The target was adenosylcobinamide kinase from Alicyclobacillus.

Target sequence: MSLILITGGARSGKSRFAEMLAAQYADAGAVVCFVATAQALDDEMKERIHRHRLSRDAQWQTVEEPFDPAAVVRAEQADVYLIDCLSLLLANWVFASRVDESGFWDKLKTLVDALASSRATCIVVTNEIGLGIVPADPETRLYRDWLGWMNQTFARSADQVFLVTSGIAVNLKALPGAIMVH

Starting nanobody sequence: QVQLVETGGGLVQPGGSLRLSCTASGFTISDDAMRWVRQAPGKGLEWLSGIVVITGSSTYADSVKGRFTISRDNAKNTLYLQMNSLQPDDTAVYFCAAFRDPDKNRFFFLNPKIYWGQGTQVTVSS

Backbone model:
């Protein structure tokens, strides 16, 4: 079992890297489950799901779960879970479920504990959005800050953290000079 | 000129151990997913273990979990299968396979090309 975090900015190549990695797990013999956290699938995601369904390879499954990916992982029906993504999941918690900060930390702890303790490998995709201009809107600032905290919490528990930028993936925890900030 | 060559098979007594090697030439295993499979006499192919080399993560069939260990040495471009507690029903030809994208489009969801070794015989007999 392992927890792998994949992070990067918009258009970094992080989703492509995550899917390539999940496909390599399937090629290695794993049953892979794609967990989509979007409440409405865009055309790109629909096309990805369609291509997987046309494959007769039983090693690739798809589940739409916008709120509780921990429940999907606890069902233990796959060897590898690709959760795409934390940023949409958090948006669902904040803007659809209206969770407060206490509820956010409770949900985050439950999620990280479930994924880190799973017998399966969990590949989790997230975004780095805190490097840009600080938004004026209070709800957007809250979302930005909470995603940053969510990413750090996942990174602490993850066995590997990949930063994808400009189409290049780097394993941050494997770098000789990497220091965890507490 | 992609090639995989398995070695390390042979005759072993029940409870014994063997280490199989699979050496790649014409490509570097550091970018590929790889598997060990076997074919017992009169049976189909049985998947045993796989590895995603980028992450170092490995998977095992329930029939071999705890007894077999997949590993690799990137400097020697070699995949290994350490087999412990061997029993007569482990008798088979053992193959390694590599899953490659020969068109260098590994970032797209295209079916990989599968390269197989010639196999190595393992016989477990008293």
């Amino acid at each position: 079992m392992s927890l792998i975090l994949i992070t990067g900015g918009a258009r970094s190549g992080k989703s492509r890297f995550a899917e390539m990695l999940a496909a390599q797990y399937a090629d290695a013999g794993a049953v892979v489950c794609f967990v989509a956290t979007a409440q409405a699938l865009d055309d790109e995601m629909k096309e990805r799901i369609h291509r997987h369904r046309l494959s007769r390879d039983a090693q690739w499954q798809t589940v739409e779960e916008p709120f509780d990916p921990a429940a999907v992982v606890r069902a233990e029906q796959a060897d590898v879970y690709l959760i795409d993504c934390l940023s949409l999941l958090l948006a669902n918690w904040v803007f659809a479920s209206r969770v407060d900060e206490s509820g956010f930390w409770d949900k985050l702890k439950t999620l990280v504990d479930a994924l880190a303790s799973s017998r399966a490998t969990c590949i989790v995709v997230t975004n780095e959005i805190g490097l840009g201009i600080v938004p004026a809107d209070p709800e957007t600032r809250l979302y930005r800050d909470w995603l940053g905290w969510m990413n750090q919490t996942f990174a602490r528990s993850a066995d590997q953290v990949f930063l994808v930028t400009s189409g290049i993936a780097v394993n941050l925890k494997a770098l000789p000079g990497a220091i965890m900030v507490h | 000129q992609v090639q995989l060559v398995e070695t390390g098979g042979g005759l072993v007594q029940p409870g014994g151990s063997l280490r199989l090697s699979c050496t790649a030439s014409g490509f570097t295993i550091s970018d590929d997913a790889m598997r060990w499979v076997r074919q017992a006499p009169g049976k189909g192919l049985e998947w045993l273990s796989g590895i995603v080399v980028i992450t170092g993560s490995s998977t095992y069939a329930d029939s071999v979990k705890g007894r077999f260990t997949i590993s690799r040495d990137n400097a020697k471009n070699t995949l290994y299968l350490q087999m412990n507690s061997l029993q007569p029903d482990d008798t088979a030809v053992y193959f390694c396979a590599a899953f490659r994208d020969p068109d260098k489009n590994r970032f797209f969801f295209l079916n990989p090309k599968i390269y197989w070794g010639q196999g190595t015989q393992v016989t477990v007999s008293s």

All structures and outcomes described here are computed predictions that only experiments could confirm.

Round 1 introduced F99Y and F109Y into the nanobody's CDR3, where Phe99 rested against target Asp27 and Phe109 against target Ala23. The variant ranked lower than the starting design, which remained the incumbent. It could not be placed reliably on the target, so its contacts were unknown. Each mutation added only a hydroxyl group, which can be costly to bury without a partner, but the two effects could not be separated.

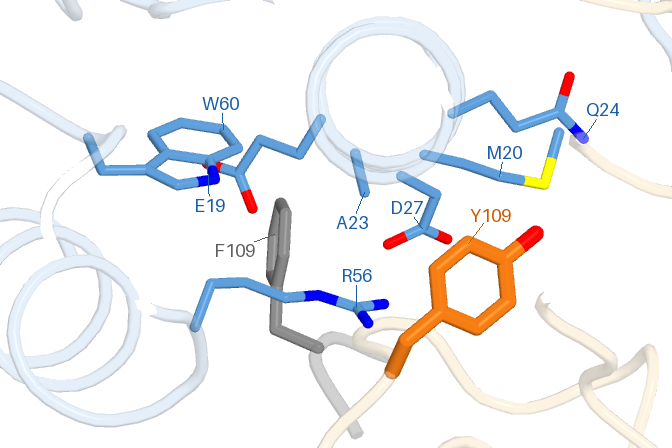
F109Y near target Met20, Ala23 and Gln24, with the old side chain in gray, the new one in orange and target residues in blue. In every panel, a dashed line is a polar contact in that particular model; the discussion ignores those that don't recur across predictions.

Round 2 combined G50A, I51Y and I54L in CDR2. Gly50 and Ile51 had only grazed target Ala28, while Ile54 lay against target Phe162. This design scored far below the incumbent and had no well-defined binding mode. Extra bulk at positions 50 and 51 may have distorted the loop, or leucine's different branching may have fitted poorly at 54.

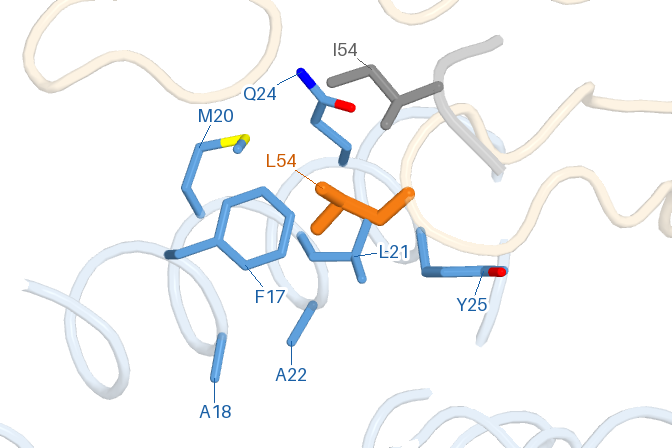
I54L near target Phe17, Leu21 and Gln24, with the variant superimposed on the earlier design's pose.

In round 3 the mutations were V52M, T55M and P112K. Val52 had nestled against target Gln24 and Tyr25, and Pro112 had brushed target Asp27. Thr55 had touched the target's Ile4, Leu21 and Phe162, hydrogen-bonding to Tyr25 and, through its own backbone, to Gln160. The variant ranked far lower, and no dependable complex emerged. Long methionines plausibly crowded sites suited to short side chains, and Met55 lacked threonine's hydroxyl, though the loss of proline could also have mattered.

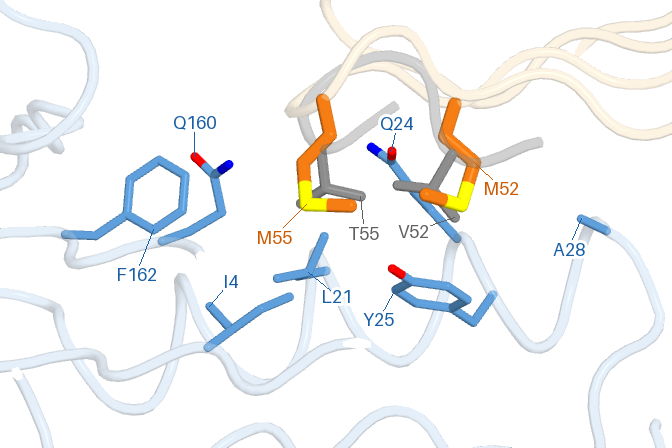
T55M and V52M beside target Leu21, Gln24, Tyr25 and Phe162.

Round 4 paired A33T in CDR1 with S57E in CDR2. Ala33 had contacted target Gln24, Asp27 and Ala28, while Ser57 leaned on target Tyr25 and hydrogen-bonded to it. The pair outperformed the starting design in silico and became the incumbent. Thr33 kept the contacts with Asp27 and Ala28. Glu57 preserved both interactions with Tyr25, lay against target Met1, and added hydrogen bonds to that residue's backbone and to target Ser2 and Thr121. Elsewhere, the backbone of binder Val53 gained a hydrogen bond to target Gln24, binder Ile54 reached target Phe17 and Leu21, and binder Phe109 left target Ala23. Glutamate's reach toward new polar partners offered a likely explanation, although neither mutation was tested alone.

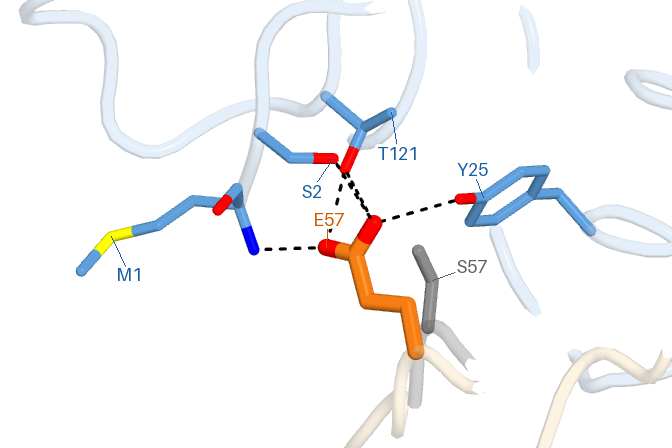
S57E with target Met1, Ser2, Tyr25 and Thr121.

Round 5 tested F107W at a CDR3 position whose ring lay against target Arg16. It scored about level with the incumbent and was not kept. Trp107 made no persistent contact with the target, suggesting that the Arg16 contact had contributed little.

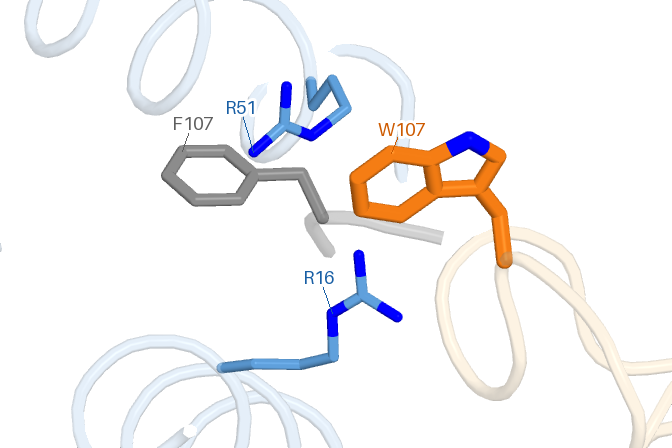
F107W near target Arg16 and Arg51, with the old binder superimposed on the new pose.

Round 6 brought V53A to CDR2, where Val53 had hydrogen-bonded through its backbone to target Gln24. The variant ranked higher and took over as incumbent. Ala53 only skimmed Gln24 in this model, so the contacts did not explain the gain. A smaller side chain may have eased crowding within the loop.

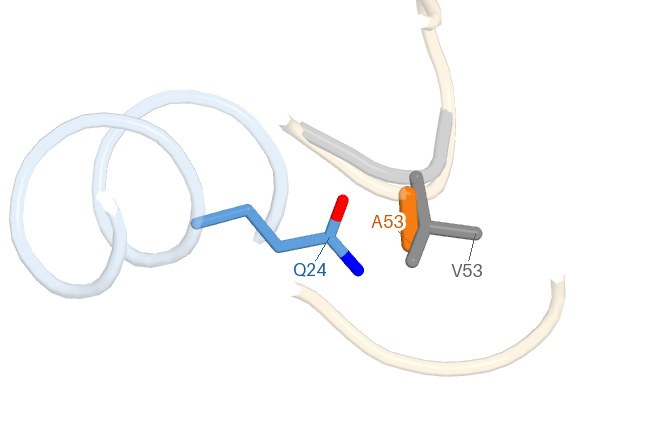
V53A next to target Gln24.

Round 7 returned to F109Y, this time alone, with Phe109 now in glancing contact with target Arg51 and Ser55. The ranking was essentially unchanged, and phenylalanine stayed. Tyr109 found no lasting partner. Its tolerance hinted that F99Y had caused the decline in round 1, although the surroundings of position 109 had changed since then.

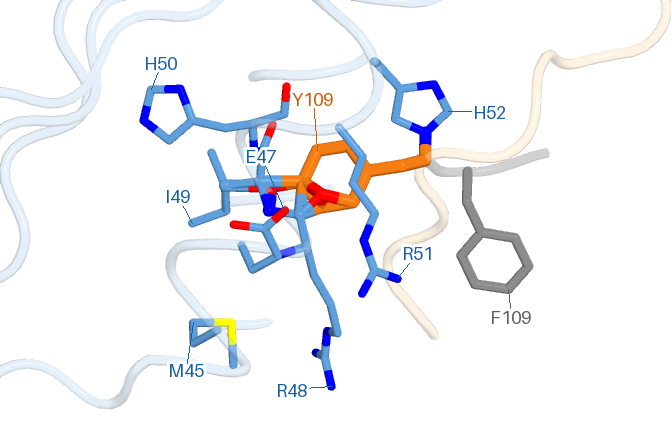
F109Y with target Arg48, Arg51 and His52.

Round 8 made K104G and I114E at CDR3 positions that had no consistent contact with the target. The design underperformed the incumbent in silico. Neither new residue engaged the target, yet the nanobody shifted, and its Arg35 lost both a hydrogen bond to the backbone of target Ala26 and its contact with target Ala28. A change in loop flexibility or charge may thus have disturbed the interface from a distance.

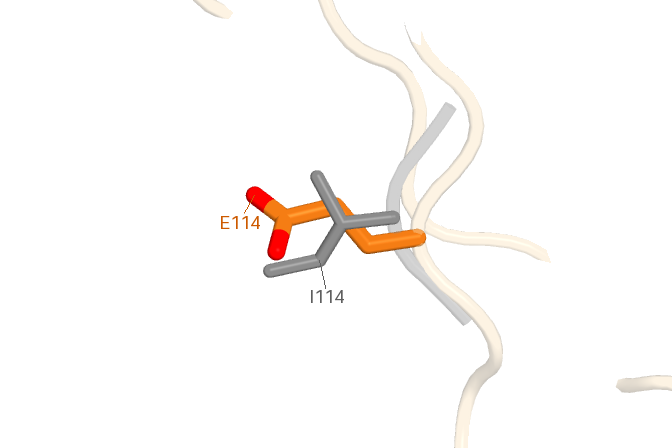
I114E, with no target residue near enough to be shown.

Round 9 joined D31N, F107G and F109Y. Asp31 in CDR1 by then had no regular partner, Phe107 lay against target Arg16, and Phe109 grazed target Arg51 and Ser55. The result was roughly a tie, leaving the incumbent in place. Asn31 remained unengaged, Gly107 brushed Arg16, and Tyr109 lightly touched target Arg56. That a whole ring could go without evident cost again implied that Phe107 was dispensable.

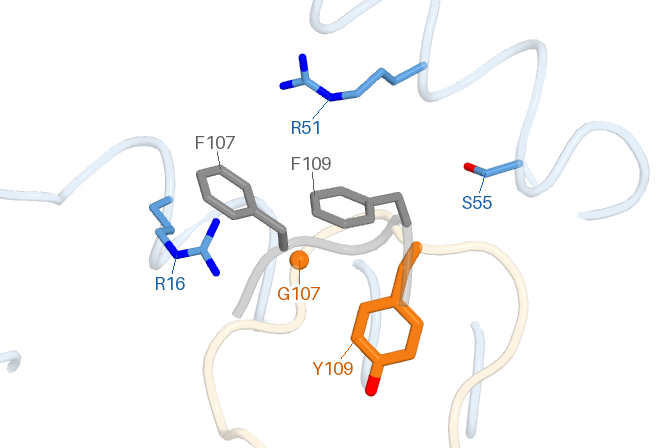
F109Y and F107G near target Arg16, Arg51 and Ser55.

Round 10 tried V52L alone, replacing the valine seated against target Gln24 and Tyr25. It scored far below the incumbent, and the nanobody no longer had a reliable position on the target. Leucine is also hydrophobic, but it is one carbon larger and branches farther from the backbone. The site therefore appeared to select for shape, which was consistent with the methionine variant of round 3.

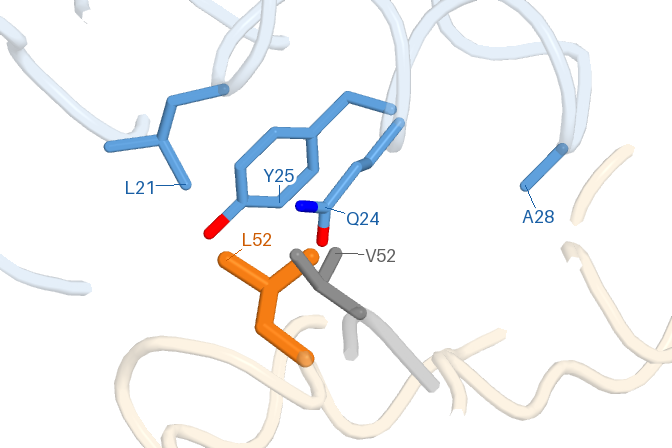
V52L among target Leu21, Gln24, Tyr25 and Ala28.

Round 11 combined V52D, F107D and F108Q. The original residues had contacted, respectively, target Gln24 and Tyr25, target Arg16 and, faintly, target Arg51. The variant ranked far lower, with its binding geometry unresolved. Given round 10, a charge in the snug site of Val52 was the leading suspect, although the two CDR3 mutations could have contributed.

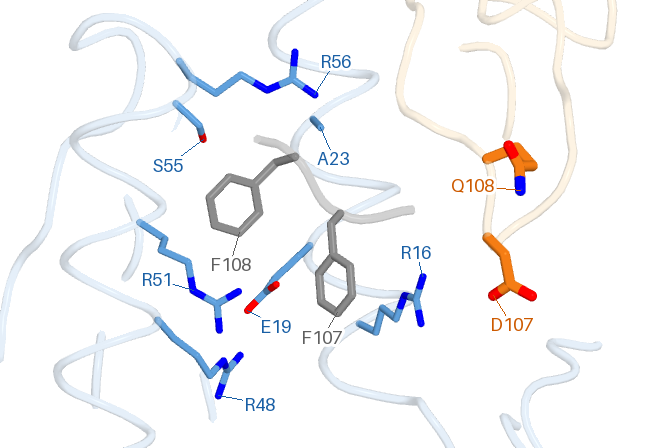
F107D and F108Q near target Arg16, Glu19 and Arg51, with the variant superimposed on the earlier design's pose.

In round 12, F99L replaced the ring resting on target Asp27, and N105G altered a CDR3 residue with no stable contact. The pair underperformed the incumbent in silico by a wide margin. Leu99 still touched Asp27 and Gly105 grazed target Arg16 and Met20, but binder Arg35 lost its hydrogen bond to the backbone of target Ala26, as in round 8. The flat phenyl ring may have supported that arrangement, or glycine may have loosened the loop.

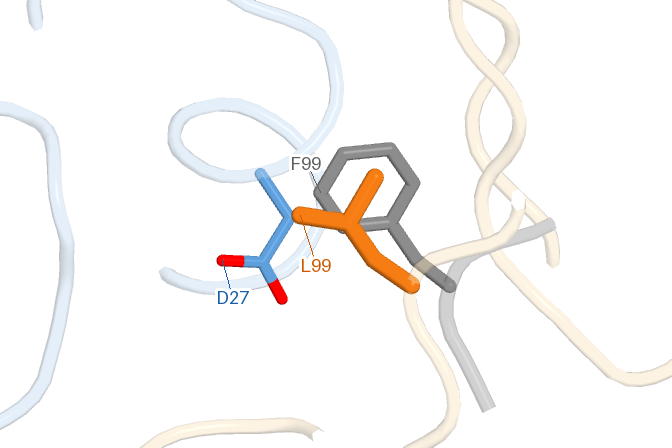
F99L beside target Asp27.

Round 13 coupled T33N with R106Y. Thr33 had sat against target Asp27 and Ala28, and Arg106 against target Met20. This design scored far below the incumbent and yielded no trustworthy model of the complex. Asparagine, more polar than threonine and lacking its methyl group, may have suited that close approach to the target helix poorly, but this round alone could not assign the loss.

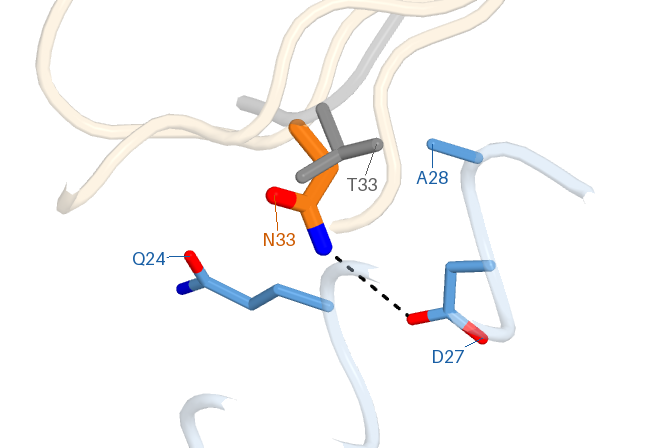
T33N with target Gln24, Asp27 and Ala28.

Round 14 repeated R106Y alongside F107G and F108I, replacing residues that met target Met20, Arg16 and, marginally, Arg51, in that order. It ranked on a par with the incumbent and was not adopted. Tyr106 and Gly107 had no sustained contacts, while Ile108 settled against target Glu19. Because tyrosine was tolerated at 106 here, T33N became the likelier cause of the preceding drop.

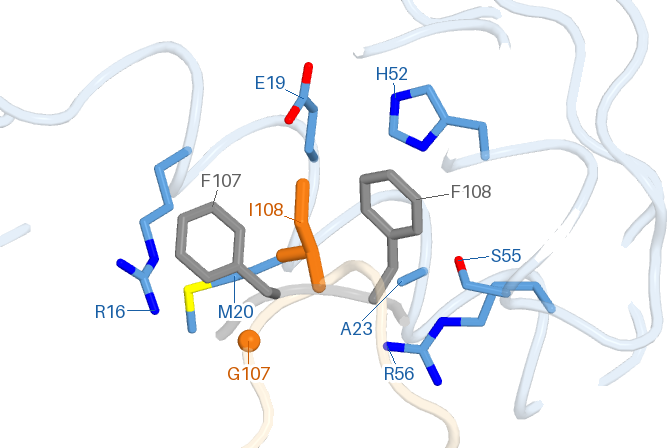
F108I and F107G near target Arg16, Glu19 and Met20.

Round 15 tested R100V, at a CDR3 arginine that did not consistently touch the target. The mutant ranked lower than the incumbent. Val100 was equally unengaged, so the contacts gave no explanation. Arginine may have helped to organize the loop beside binder Phe99.

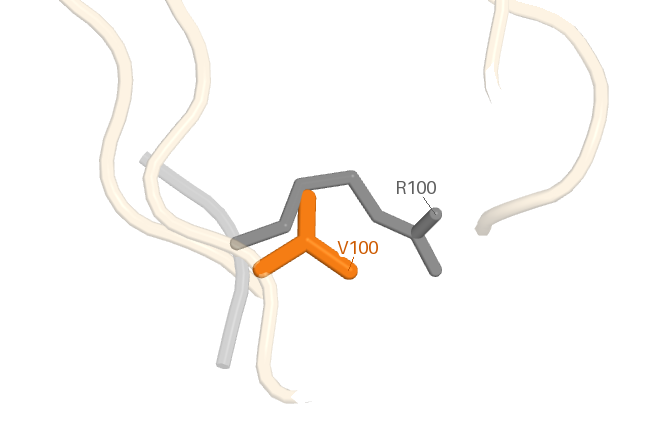
R100V, with no target residue within drawing range.

Round 16 introduced R106K, F108Y and P112I. Arg106 had lain against target Met20, while Phe108 skimmed target Arg51 and Pro112 skimmed target Asp27 and Arg56. The variant scored about the same as the incumbent, which was retained. Lys106 lost hold of Met20, Tyr108 took up that contact, and Ile112 rested on Arg56. This part of CDR3 seemed able to exchange contacts with little net effect.

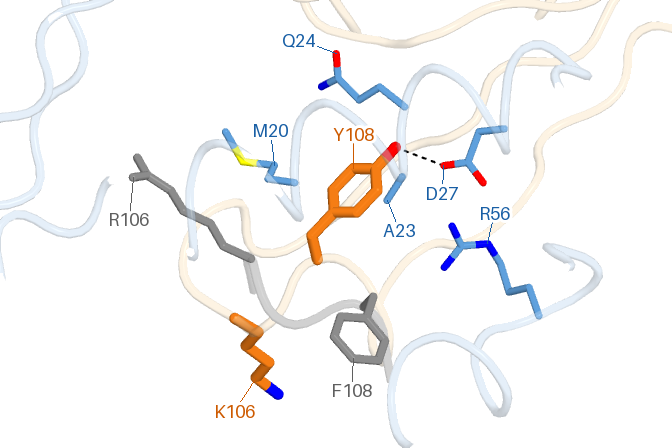
F108Y and R106K near target Met20, Ala23 and Gln24, with the old binder superimposed on the new pose.

Round 17 applied R106G, F107L and F108G, where Arg106 had contacted target Met20, Phe107 had contacted target Arg16, and Phe108 had just reached target Arg51. The design outperformed the incumbent in silico and replaced it. Gly106 brushed Arg16, Leu107 lay against Arg51, and Gly108 had no lasting contact. Smaller residues and a more pliable backbone may have let the loop settle more comfortably, although no single mutation could be credited.

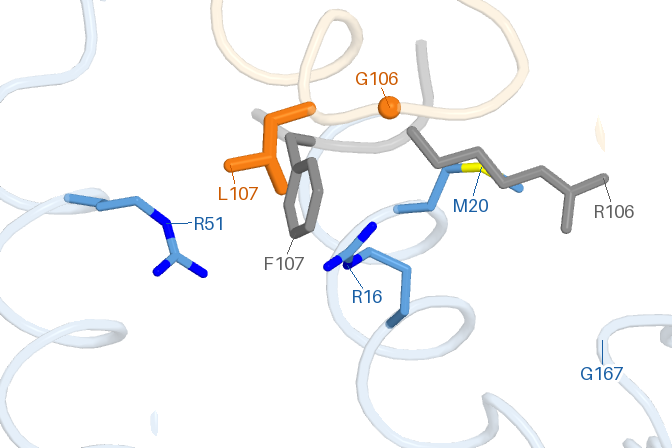
F107L and R106G with target Arg16, Met20 and Arg51.

The design from round 17 was the best overall. It carried A33T, V53A, S57E, R106G, F107L and F108G, ranked far higher than the starting nanobody, and had a confidently predicted interface.

Final sequence: QVQLVETGGGLVQPGGSLRLSCTASGFTISDDTMRWVRQAPGKGLEWLSGIVAITGESTYADSVKGRFTISRDNAKNTLYLQMNSLQPDDTAVYFCAAFRDPDKNGLGFLNPKIYWGQGTQVTVSS

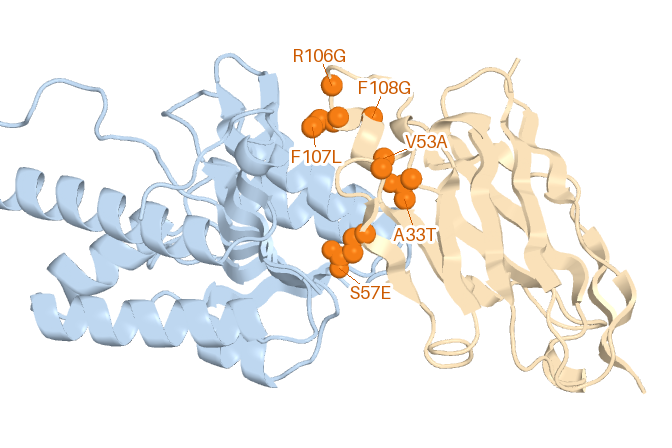
The whole final complex, with the target in pale blue, the binder in pale orange and the side chains that differ from the start as orange spheres.

Taken together, the predictions favored a close fit around the target helix bearing Gln24, Tyr25, Asp27 and Ala28. On the binder, this meant compact valine at 52, a small residue such as threonine at 33, and phenylalanine at 99. In the final model, binder Arg35, Trp47 and Thr59 hydrogen-bonded to the target backbone at the end of that helix, though none of the three was varied.

In CDR2, the favored design had alanine at 53 and isoleucine at 54, both with backbone hydrogen bonds to target Gln24, and the isoleucine covered the hydrophobic patch of target Phe17, Leu21 and Phe162. Threonine at 55 offered a short side chain with a hydroxyl for target Tyr25, while glutamate at 57 reached the polar groups of target Met1, Ser2, Tyr25 and Thr121. Binder positions 106 to 108 were more permissive and ranked highest as a leucine between two glycines. In that arrangement, binder Leu107 and Leu110 met target Arg51, and binder Phe109 lay across target Arg16, Glu19, Met20 and Ala23.

The predictions argued most directly against enlarging binder Val52, and also against exchanging Arg100 for valine. With less certainty, because the mutations came in groups, they disfavored a charge at 52, asparagine at 33, methionine at 55, replacement of Phe99, and the combined changes at 50, 51 and 54 or at 104 and 114. Even residues with no persistent target contact could not be assumed free to change.